The target is a bacterial DUF2087 domain-containing protein.

Target sequence: MEIPAALRPFLDDERRVIQWPARRKIQLLALAHLAERFDPAREYSEREVNEILQAAHTFDDWALLRRALFDFGFLDRESDGSRYRRRERTRSD

Starting antibody Fv, with each chain numbered sequentially: VH: EVQLQQSGTVLARPGASVKMSCEASGYISTYYSIHWVKQRPGQGLEWIGAIYTFRGYISYIQKFKGKAKLTAVTSTTSVYMELSSLTNEDSAVYYCTLDDFAPDEDYWGQGTLVTVSA VL: EIVLTQSPVTLSVTPGDSVSLSCRASRDLSENFHWFQQTSHESPRLLIKYIDELDSGIPSRFSGSGSGTDFTLSINSVETEDFGMYFCQQDFTLKPTFGGGTKLEIK

Backbone model:
Amino acid sequence: MEIPAALRPFLDDERRVIQWPARRKIQLLALAHLAERFDPAREYSEREVNEILQAAHTFDDWALLRRALFDFGFLDRESDGSRYRRRERTRSD
Amino acid sequence: EVQLQQSGTVLARPGASVKMSCEASGYISTYYSIHWVKQRPGQGLEWIGAIYTFRGYISYIQKFKGKAKLTAVTSTTSVYMELSSLTNEDSAVYYCTLDDFAPDEDYWGQGTLVTVSA
Amino acid sequence: EIVLTQSPVTLSVTPGDSVSLSCRASRDLSENFHWFQQTSHESPRLLIKYIDELDSGIPSRFSGSGSGTDFTLSINSVETEDFGMYFCQQDFTLKPTFGGGTKLEIK
Repeated sequence: MEIPAALRPFLDDERRVIQWPARRKIQLLALAHLAERFDPAREYSEREVNEILQAAHTFDDWALLRRALFDFGFLDRESDGSRYRRRERTRSD
Repeated sequence: EVQLQQSGTVLARPGASVKMSCEASGYISTYYSIHWVKQRPGQGLEWIGAIYTFRGYISYIQKFKGKAKLTAVTSTTSVYMELSSLTNEDSAVYYCTLDDFAPDEDYWGQGTLVTVSA
Repeated sequence: EIVLTQSPVTLSVTPGDSVSLSCRASRDLSENFHWFQQTSHESPRLLIKYIDELDSGIPSRFSGSGSGTDFTLSINSVETEDFGMYFCQQDFTLKPTFGGGTKLEIK
């Protein structure tokens, strides 16, 4: 899976996100890229999600990224927020 | 070059349902969304809903929840919209659009005319 | 859901006039704002993306400006092919809604 040209300026040589994009479409590309770091067969605690995201970006704001991954449907979580899972299926609002 | 081909004109009676199609051809990136837009004669554009295909995420504007149903065939770039319980208010041209994210490109189908009359 | 309010509803001008069309959003959109044109019975087309970036092939007489919640489309020296409908759109959310439109018509 190659990196989209529009996303490339927002990644370093280790493919970490170095800046949160201002444009929603590029944000969605960045989130799709970050979601690849999660195993669809596994559940994660919020702490584990934060640790993965901290290693995957450089601007020290894993909470923003975790919130966006959930809000835009890349991760699901239990209603109490205790467990996260990478989503592989259609979601309606 | 992406092209969107929509299904043909529909003449329907009130209370019926119609299902229309939109098929994309050409180079399409991994990251795109397909949207549906309504336009009544002499009126503006109303966004109905979309499928964000890289996630399978579907969203609708509140007005069209329960009226419109979007589906996609996972192995193709074909998307369908079904309109239920048709009334004269549903008489319109319905466009499908493809929003390619990389490169940032916007494509429109030719529209499907739906006419609802007794 | 985000509301876009366009004004005026109709704008009557003579070719050669310069005009401005307004779109106001119900919340800050950042850069996630676009203009579409529909000048015939054909499908709309993207005119300006991200507030001020002309789409490929769009004449330089078109320009966009604004920020936050207030956006303007300007046409310097209107030509006969410019008459038609103009719509603003936001894609700040995954429900990219349109404004009600401004009709640009010949006086």

All structures and binding outcomes described here are computational predictions, and none comes from an assay.

The first candidate carries heavy-chain T30S/Y31F in CDR-H1. Thr30 has no stable contact with the target, while Tyr31 rests against the target's Pro4 and Leu29. For this pair, predicted binding is steady. Ser30 is also unengaged, and Phe31 meets the same nonpolar residues, which suggests that the ring matters more here than its hydroxyl. The starting design is retained.

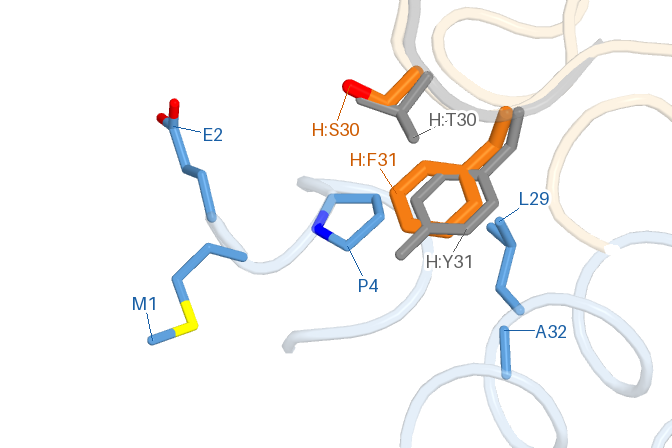
Heavy-chain T30S/Y31F near target Pro4, Leu29 and Ala32, with old side chains gray, new ones orange and target residues blue. Each close-up shows one of several predicted models, with close polar atoms joined by dashes; the description keeps to bonds found in a majority of the models.

Next comes heavy-chain G56F/S59G in CDR-H2. Gly56 hydrogen-bonds through its backbone to target Thr90 and Arg91, and Ser59 only grazes target Asp93. When evaluated, the pair helps predicted binding. Phe56 gives up the Thr90 bond but keeps the one to Arg91, and it lies along the loop from Arg87 to Thr90. Gly59 remains peripheral. Heavy-chain Arg55 trades its bond to the Arg87 backbone for one to the Phe72 backbone, and gains contact with Leu28 and Phe72. The surface covered by the new ring is a plausible source of the gain, though neither substitution is tested alone. Both are carried forward in the best design so far.

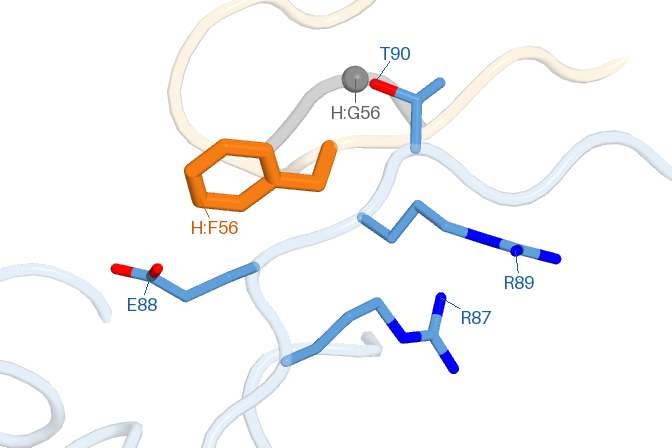
Heavy-chain G56F beside target Arg87, Glu88, Arg89 and Thr90.

Heavy-chain Y57H replaces a tyrosine that leans on target Asp93 and hydrogen-bonds to it. In the prediction, this candidate looks like a wash. The smaller histidine preserves the hydrogen bond, which may suffice here, although it covers less of Asp93 and heavy-chain Arg55 draws back from Leu28 and the Phe72 ring. Tyr57 stays.

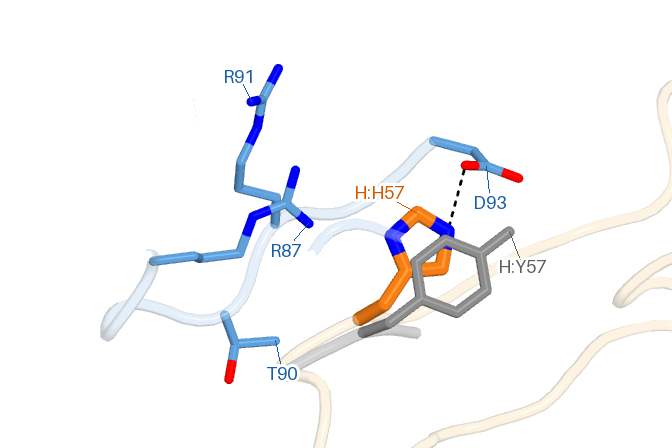
Heavy-chain Y57H with target Arg87, Thr90, Arg91 and Asp93.

Light-chain N32T alters a CDR-L1 asparagine that hydrogen-bonds to the backbone of target Arg24. The substitution greatly weakens predicted binding and is dropped. Thr32 makes no lasting contact. A backbone partner offers little freedom to adjust, and the shorter, branched threonine probably cannot put its hydroxyl where the amide sat.

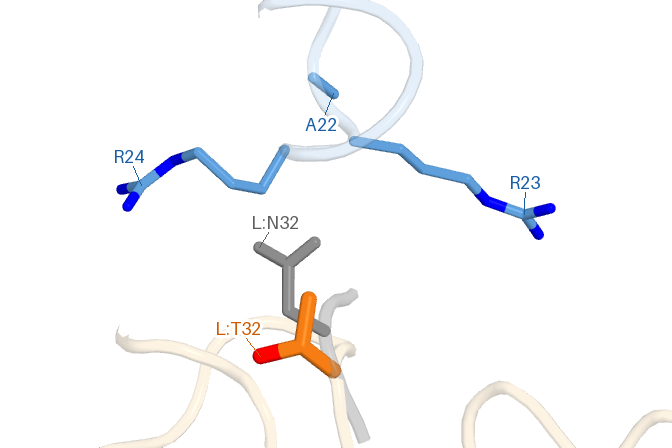
Light-chain N32T beside target Ala22, Arg23 and Arg24.

Light-chain L94Q changes a CDR-L3 leucine that nestles against target Leu28 and Phe72. What it does is leave modelled binding about as it was. Gln94 loses Leu28, stays against Phe72 and adds a hydrogen bond to the Asp71 backbone. The polar gain may offset the hydrophobic loss, and Leu94 is kept.

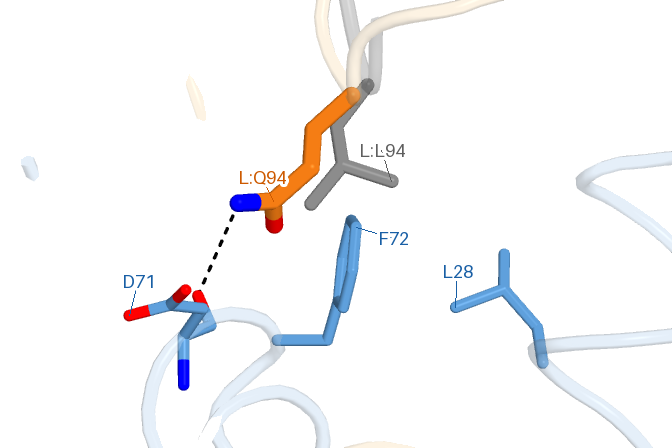
Light-chain L94Q with target Leu28, Asp71 and Phe72.

The next candidate joins heavy-chain I58T with light-chain E53D. Ile58 lies against target Thr90 and Ser92 and pairs its backbone with those of Arg91 and Asp93, while Glu53 forms a salt bridge with target Arg23. For this combination, predicted binding is lower, so neither change is kept. Both new residues lose their hold on the target, and heavy-chain Arg55 and Phe56 shed some contacts too. Isoleucine's bulk may steady the backbone pairing, and aspartate may be too short to reach Arg23, but their shares of the loss cannot be separated.

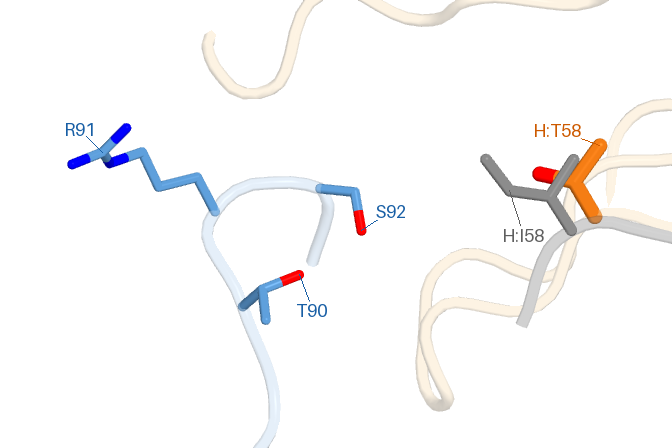
Heavy-chain I58T beside target Thr90, Arg91 and Ser92.

Heavy-chain R55T is combined with light-chain D91N. Arg55 touches target Leu28, Phe72 and Phe74 and bonds to the Phe72 backbone, whereas Asp91 only brushes target Arg24 and Lys25. On evaluation, the pair neither helps nor hurts predicted binding. Thr55 retains just the Phe74 contact, Asn91 stays marginal, and heavy-chain Asp99 and Asp100 gain contacts with Lys25. The long arginine therefore seems dispensable, although those gains could mask a cost. The pair is not adopted.

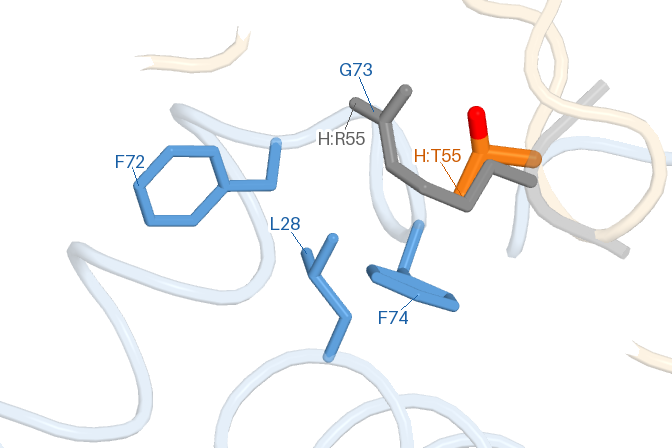
Heavy-chain R55T with target Leu28, Phe72, Gly73 and Phe74.

Heavy-chain Y57F is paired with light-chain Y50D. Tyr57 supplies its hydrogen bond to target Asp93, and Tyr50 lies against target Arg23. By prediction, this candidate is a step backward, and it is set aside. Phe57 still touches Asp93 but has no hydroxyl to bond with it. Asp50 and heavy-chain Asp104 gain salt bridges to Arg23, while light-chain Glu31 and Glu53 lose theirs. The added acid thus appears to reshuffle the arginine's partners, and either this or the missing hydroxyl could account for the decline.

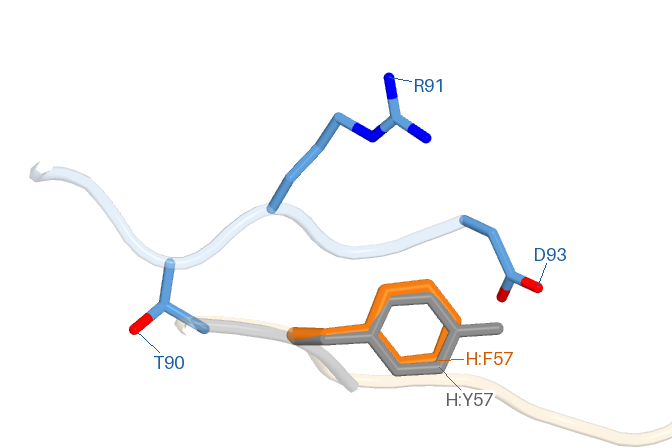
Heavy-chain Y57F with target Thr90, Arg91 and Asp93.

Heavy-chain D100E/D104Q modifies CDR-H3, where Asp100 sits at the fringe of target Lys25 and Asp104 forms a salt bridge with it. The pair has no clear effect on computed binding and is not kept. Glu100 makes no stable contact, and Gln104 touches the lysine without a charge pairing. That bridge seems expendable, perhaps because heavy-chain Asp99 is also close to Lys25.

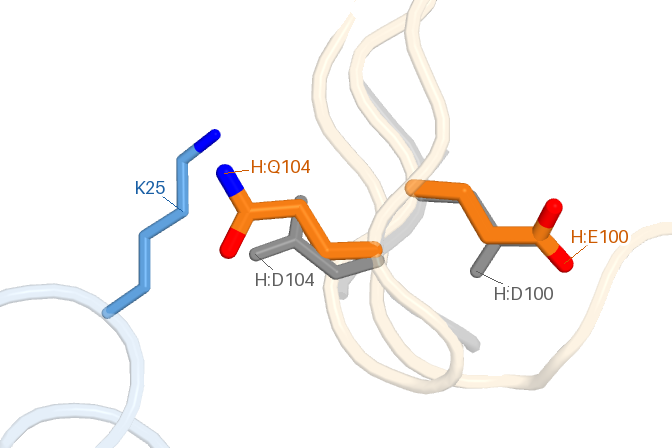
Heavy-chain D100E/D104Q near target Lys25.

Heavy-chain R55N returns to the arginine that spans target Leu28, Phe72 and Phe74 and bonds to the Phe72 backbone. Its effect is to boost predicted binding. Asn55 keeps that hydrogen bond and the Phe74 contact, letting go of the rest. A compact amide may hold the bond with less loss of flexibility, and it removes a positive charge near an arginine-rich loop of the target. Threonine also removed the charge but lacked the bond, which could explain its neutral result, though it came with a second substitution. R55N joins the best design so far.

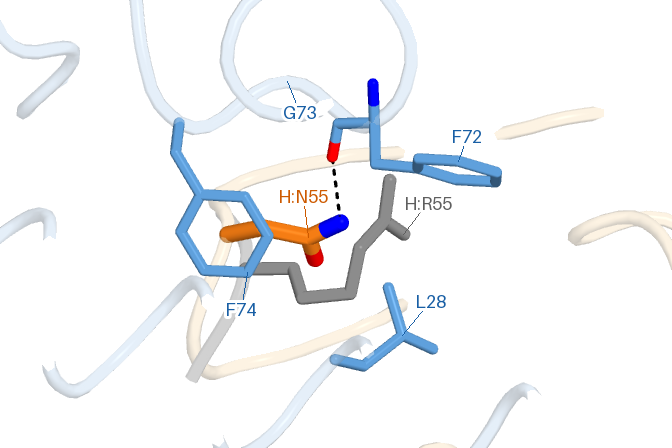
Heavy-chain R55N with target Leu28, Phe72, Gly73 and Phe74.

Heavy-chain F54L is tried with light-chain F92Y. Phe54 sits against target Leu28 and Phe74, and Phe92 bonds through its backbone to target Arg24. Predicted binding for this candidate holds steady. Leu54 keeps both hydrophobic partners and also reaches Leu29 and Ala32, while Tyr92 preserves the backbone bond. The patch apparently accepts an aliphatic side chain as well as a ring, but the wider contact brings no net gain, and both phenylalanines remain.

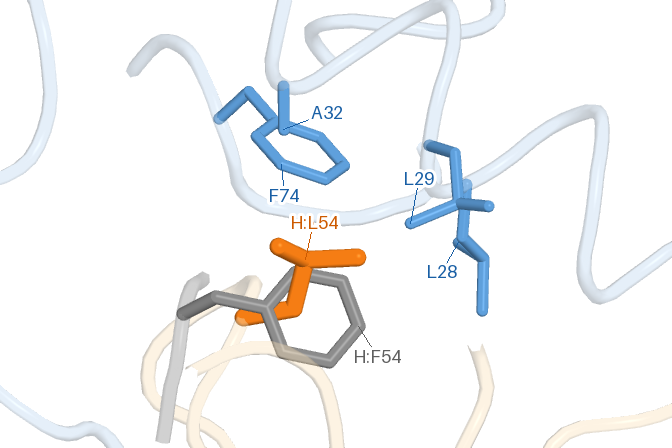
Heavy-chain F54L among target Leu28, Leu29, Ala32 and Phe74.

Heavy-chain Y57H is now made alongside Asn55, again replacing the tyrosine that touches and bonds to target Asp93. Evaluated in this setting, it hurts predicted binding and is discarded. His57 finds no stable partner, heavy-chain Phe56 and Ile58 lose their backbone bonds to Arg91, and Ile58 leaves Thr90. Histidine was tolerated when it kept the Asp93 bond, so this link may help hold the target's tail against CDR-H2. The contacts do not show why the residue at position 55 makes a difference.

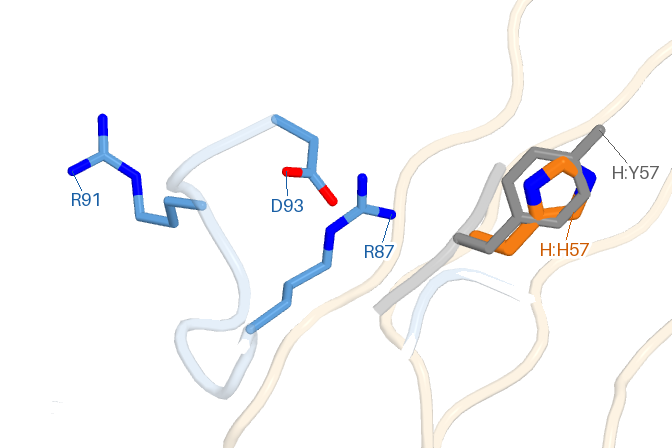
Heavy-chain Y57H in the Asn55 design, with target Arg87, Arg91 and Asp93.

Another candidate combines heavy-chain Y57H, at the same Asp93 contact, with light-chain S30N, where serine skims target Ala22. The prediction makes this look like a setback, and neither is retained. Asn30 is just as peripheral, His57 merely grazes Arg87, and heavy-chain Phe56 loses Arg87, Glu88 and its Arg91 bond. New contacts elsewhere, with Leu28 and Ala22, evidently do not compensate. Since Y57H alone is unfavorable in this design, it is the likelier cause.

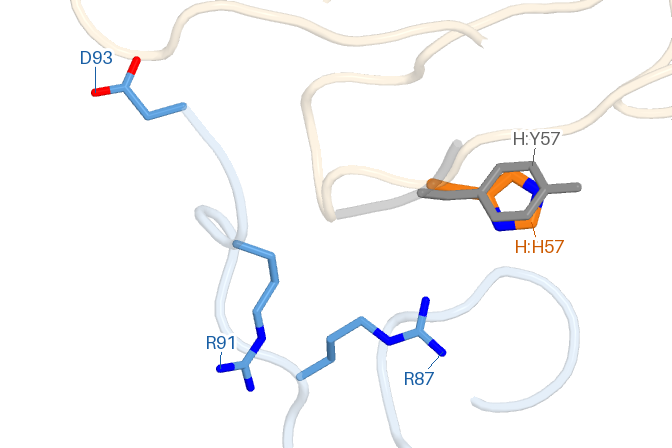
Heavy-chain Y57H, from the candidate with light-chain S30N, near target Arg87, Arg91 and Asp93.

Heavy-chain D104Q, now on its own, replaces an aspartate that lies against target Lys25 and forms a salt bridge with it. It has no appreciable effect on predicted binding. Gln104 touches target Ala6 instead, and light-chain Asp91 takes up a bridge to Lys25. Neighboring acids seem able to cover for one another here. Asp104 stays.

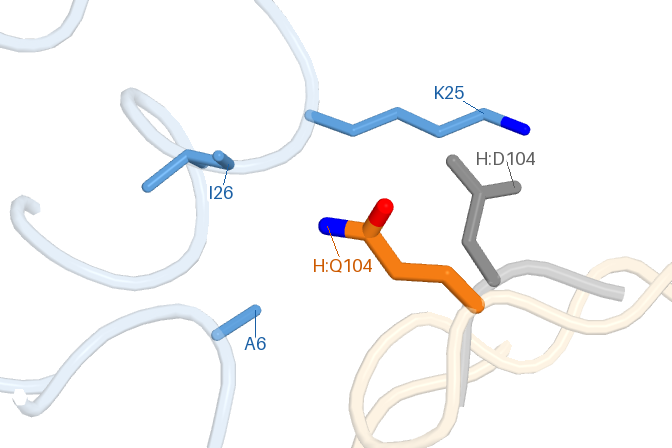
Heavy-chain D104Q with target Ala6, Lys25 and Ile26.

Light-chain N32R revisits the asparagine that rests on target Arg24 and bonds to its backbone. What this does is sharply reduce predicted binding, and it is not carried forward. The candidate cannot be placed reliably on the target, so its contacts are unknown. A long cation is probably a poor match for Arg23, Arg24 and Lys25. Together with the threonine result, this suggests a site that needs asparagine's particular size and bonding geometry.

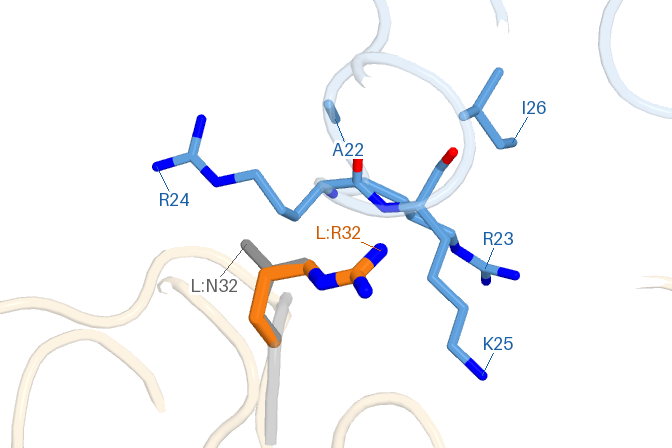
Light-chain N32R laid onto the earlier design's pose, near target Arg23, Arg24 and Lys25.

Light-chain S30N/K95L changes the serine at the edge of target Ala22 and a CDR-L3 lysine that forms a salt bridge with target Asp93. For this pair, computed binding is lower, and both original residues stay. Asn30 remains marginal, and Leu95 has no stable contact. Heavy-chain Tyr57 also loses Asp93, and Phe56 loses its Arg91 bond. Removing the charge plausibly loosens the target's tail, although K95L is not tested alone.

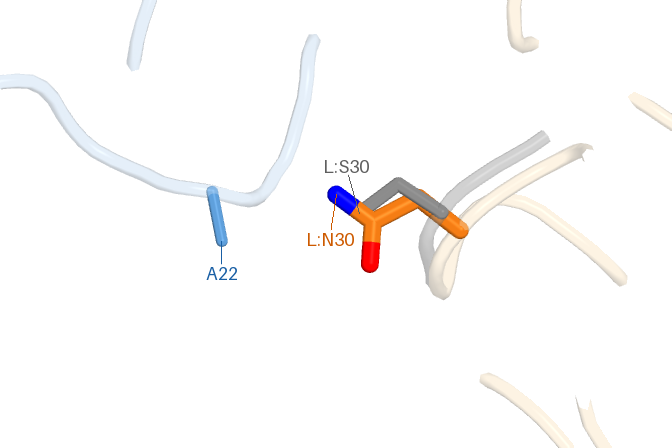
Light-chain S30N beside target Ala22.

Heavy-chain Y57H/F101W alters the tyrosine bonded to target Asp93 and a CDR-H3 phenylalanine seated on target Lys25, Leu28 and Leu29. When evaluated, the pair severely hurts predicted binding and is dropped. Trp101 meets the same helix residues, but the antibody shifts on the target. His57 is unengaged, heavy-chain Asn55 loses Phe74, and Phe56 loses Arg87 and Glu88, despite new bonds elsewhere to the Gly73 and Ala22 backbones. The decline exceeds that for Y57H alone, suggesting that the larger ring adds strain, at least in this combination.

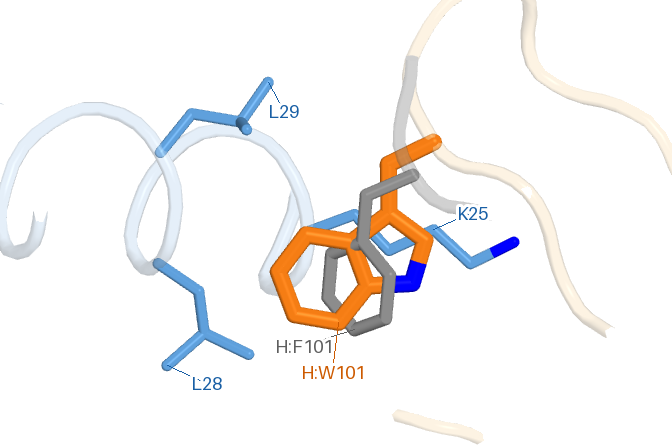
Heavy-chain F101W against target Lys25, Leu28 and Leu29.

The best design overall carries heavy-chain R55N/G56F/S59G and an unchanged light chain. It is predicted to bind better than the starting antibody, and its interface is modelled with confidence.

Final sequence: VH: EVQLQQSGTVLARPGASVKMSCEASGYISTYYSIHWVKQRPGQGLEWIGAIYTFNFYIGYIQKFKGKAKLTAVTSTTSVYMELSSLTNEDSAVYYCTLDDFAPDEDYWGQGTLVTVSA VL: EIVLTQSPVTLSVTPGDSVSLSCRASRDLSENFHWFQQTSHESPRLLIKYIDELDSGIPSRFSGSGSGTDFTLSINSVETEDFGMYFCQQDFTLKPTFGGGTKLEIK

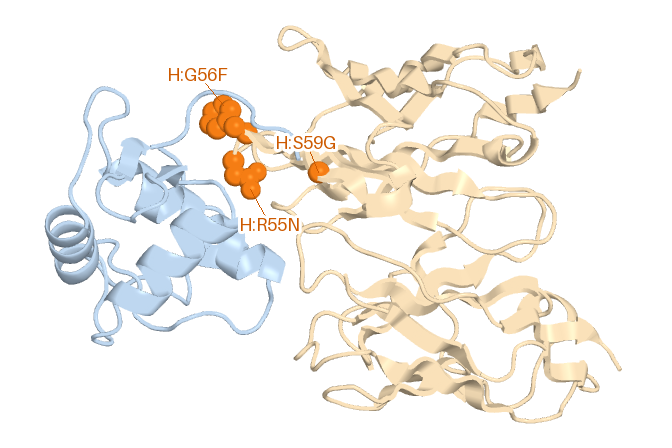
The final complex, with the target pale blue, the antibody pale orange and side chains that differ from the start shown as orange spheres.

For this target, the predictions favor a CDR-H2 that follows the loop from Arg87 to Asp93. On the heavy chain, that means a compact amide at position 55 to bond to the Phe72 backbone, an aromatic ring at 56 (tested only together with Gly59), tyrosine at 57 to bond to Asp93, and isoleucine at 58 beside the paired backbones. Light-chain Lys95 supplies a countercharge for Asp93.

At the target's basic Arg23 to Lys25 segment, the predictions most clearly favor light-chain Asn32. They also support keeping light-chain Glu31, Tyr50 and Glu53 around Arg23, and some acidic partner for Lys25. The hydrophobic surface around Leu28, Leu29, Phe72 and Phe74 suits heavy-chain Phe101 and allows latitude at heavy-chain 31 and 54 and light-chain 94. The changes to avoid are replacing light-chain Asn32, breaking the links to Asp93 and, on the less certain evidence of paired substitutions, shortening or rearranging the partners of Arg23 and enlarging heavy-chain Phe101.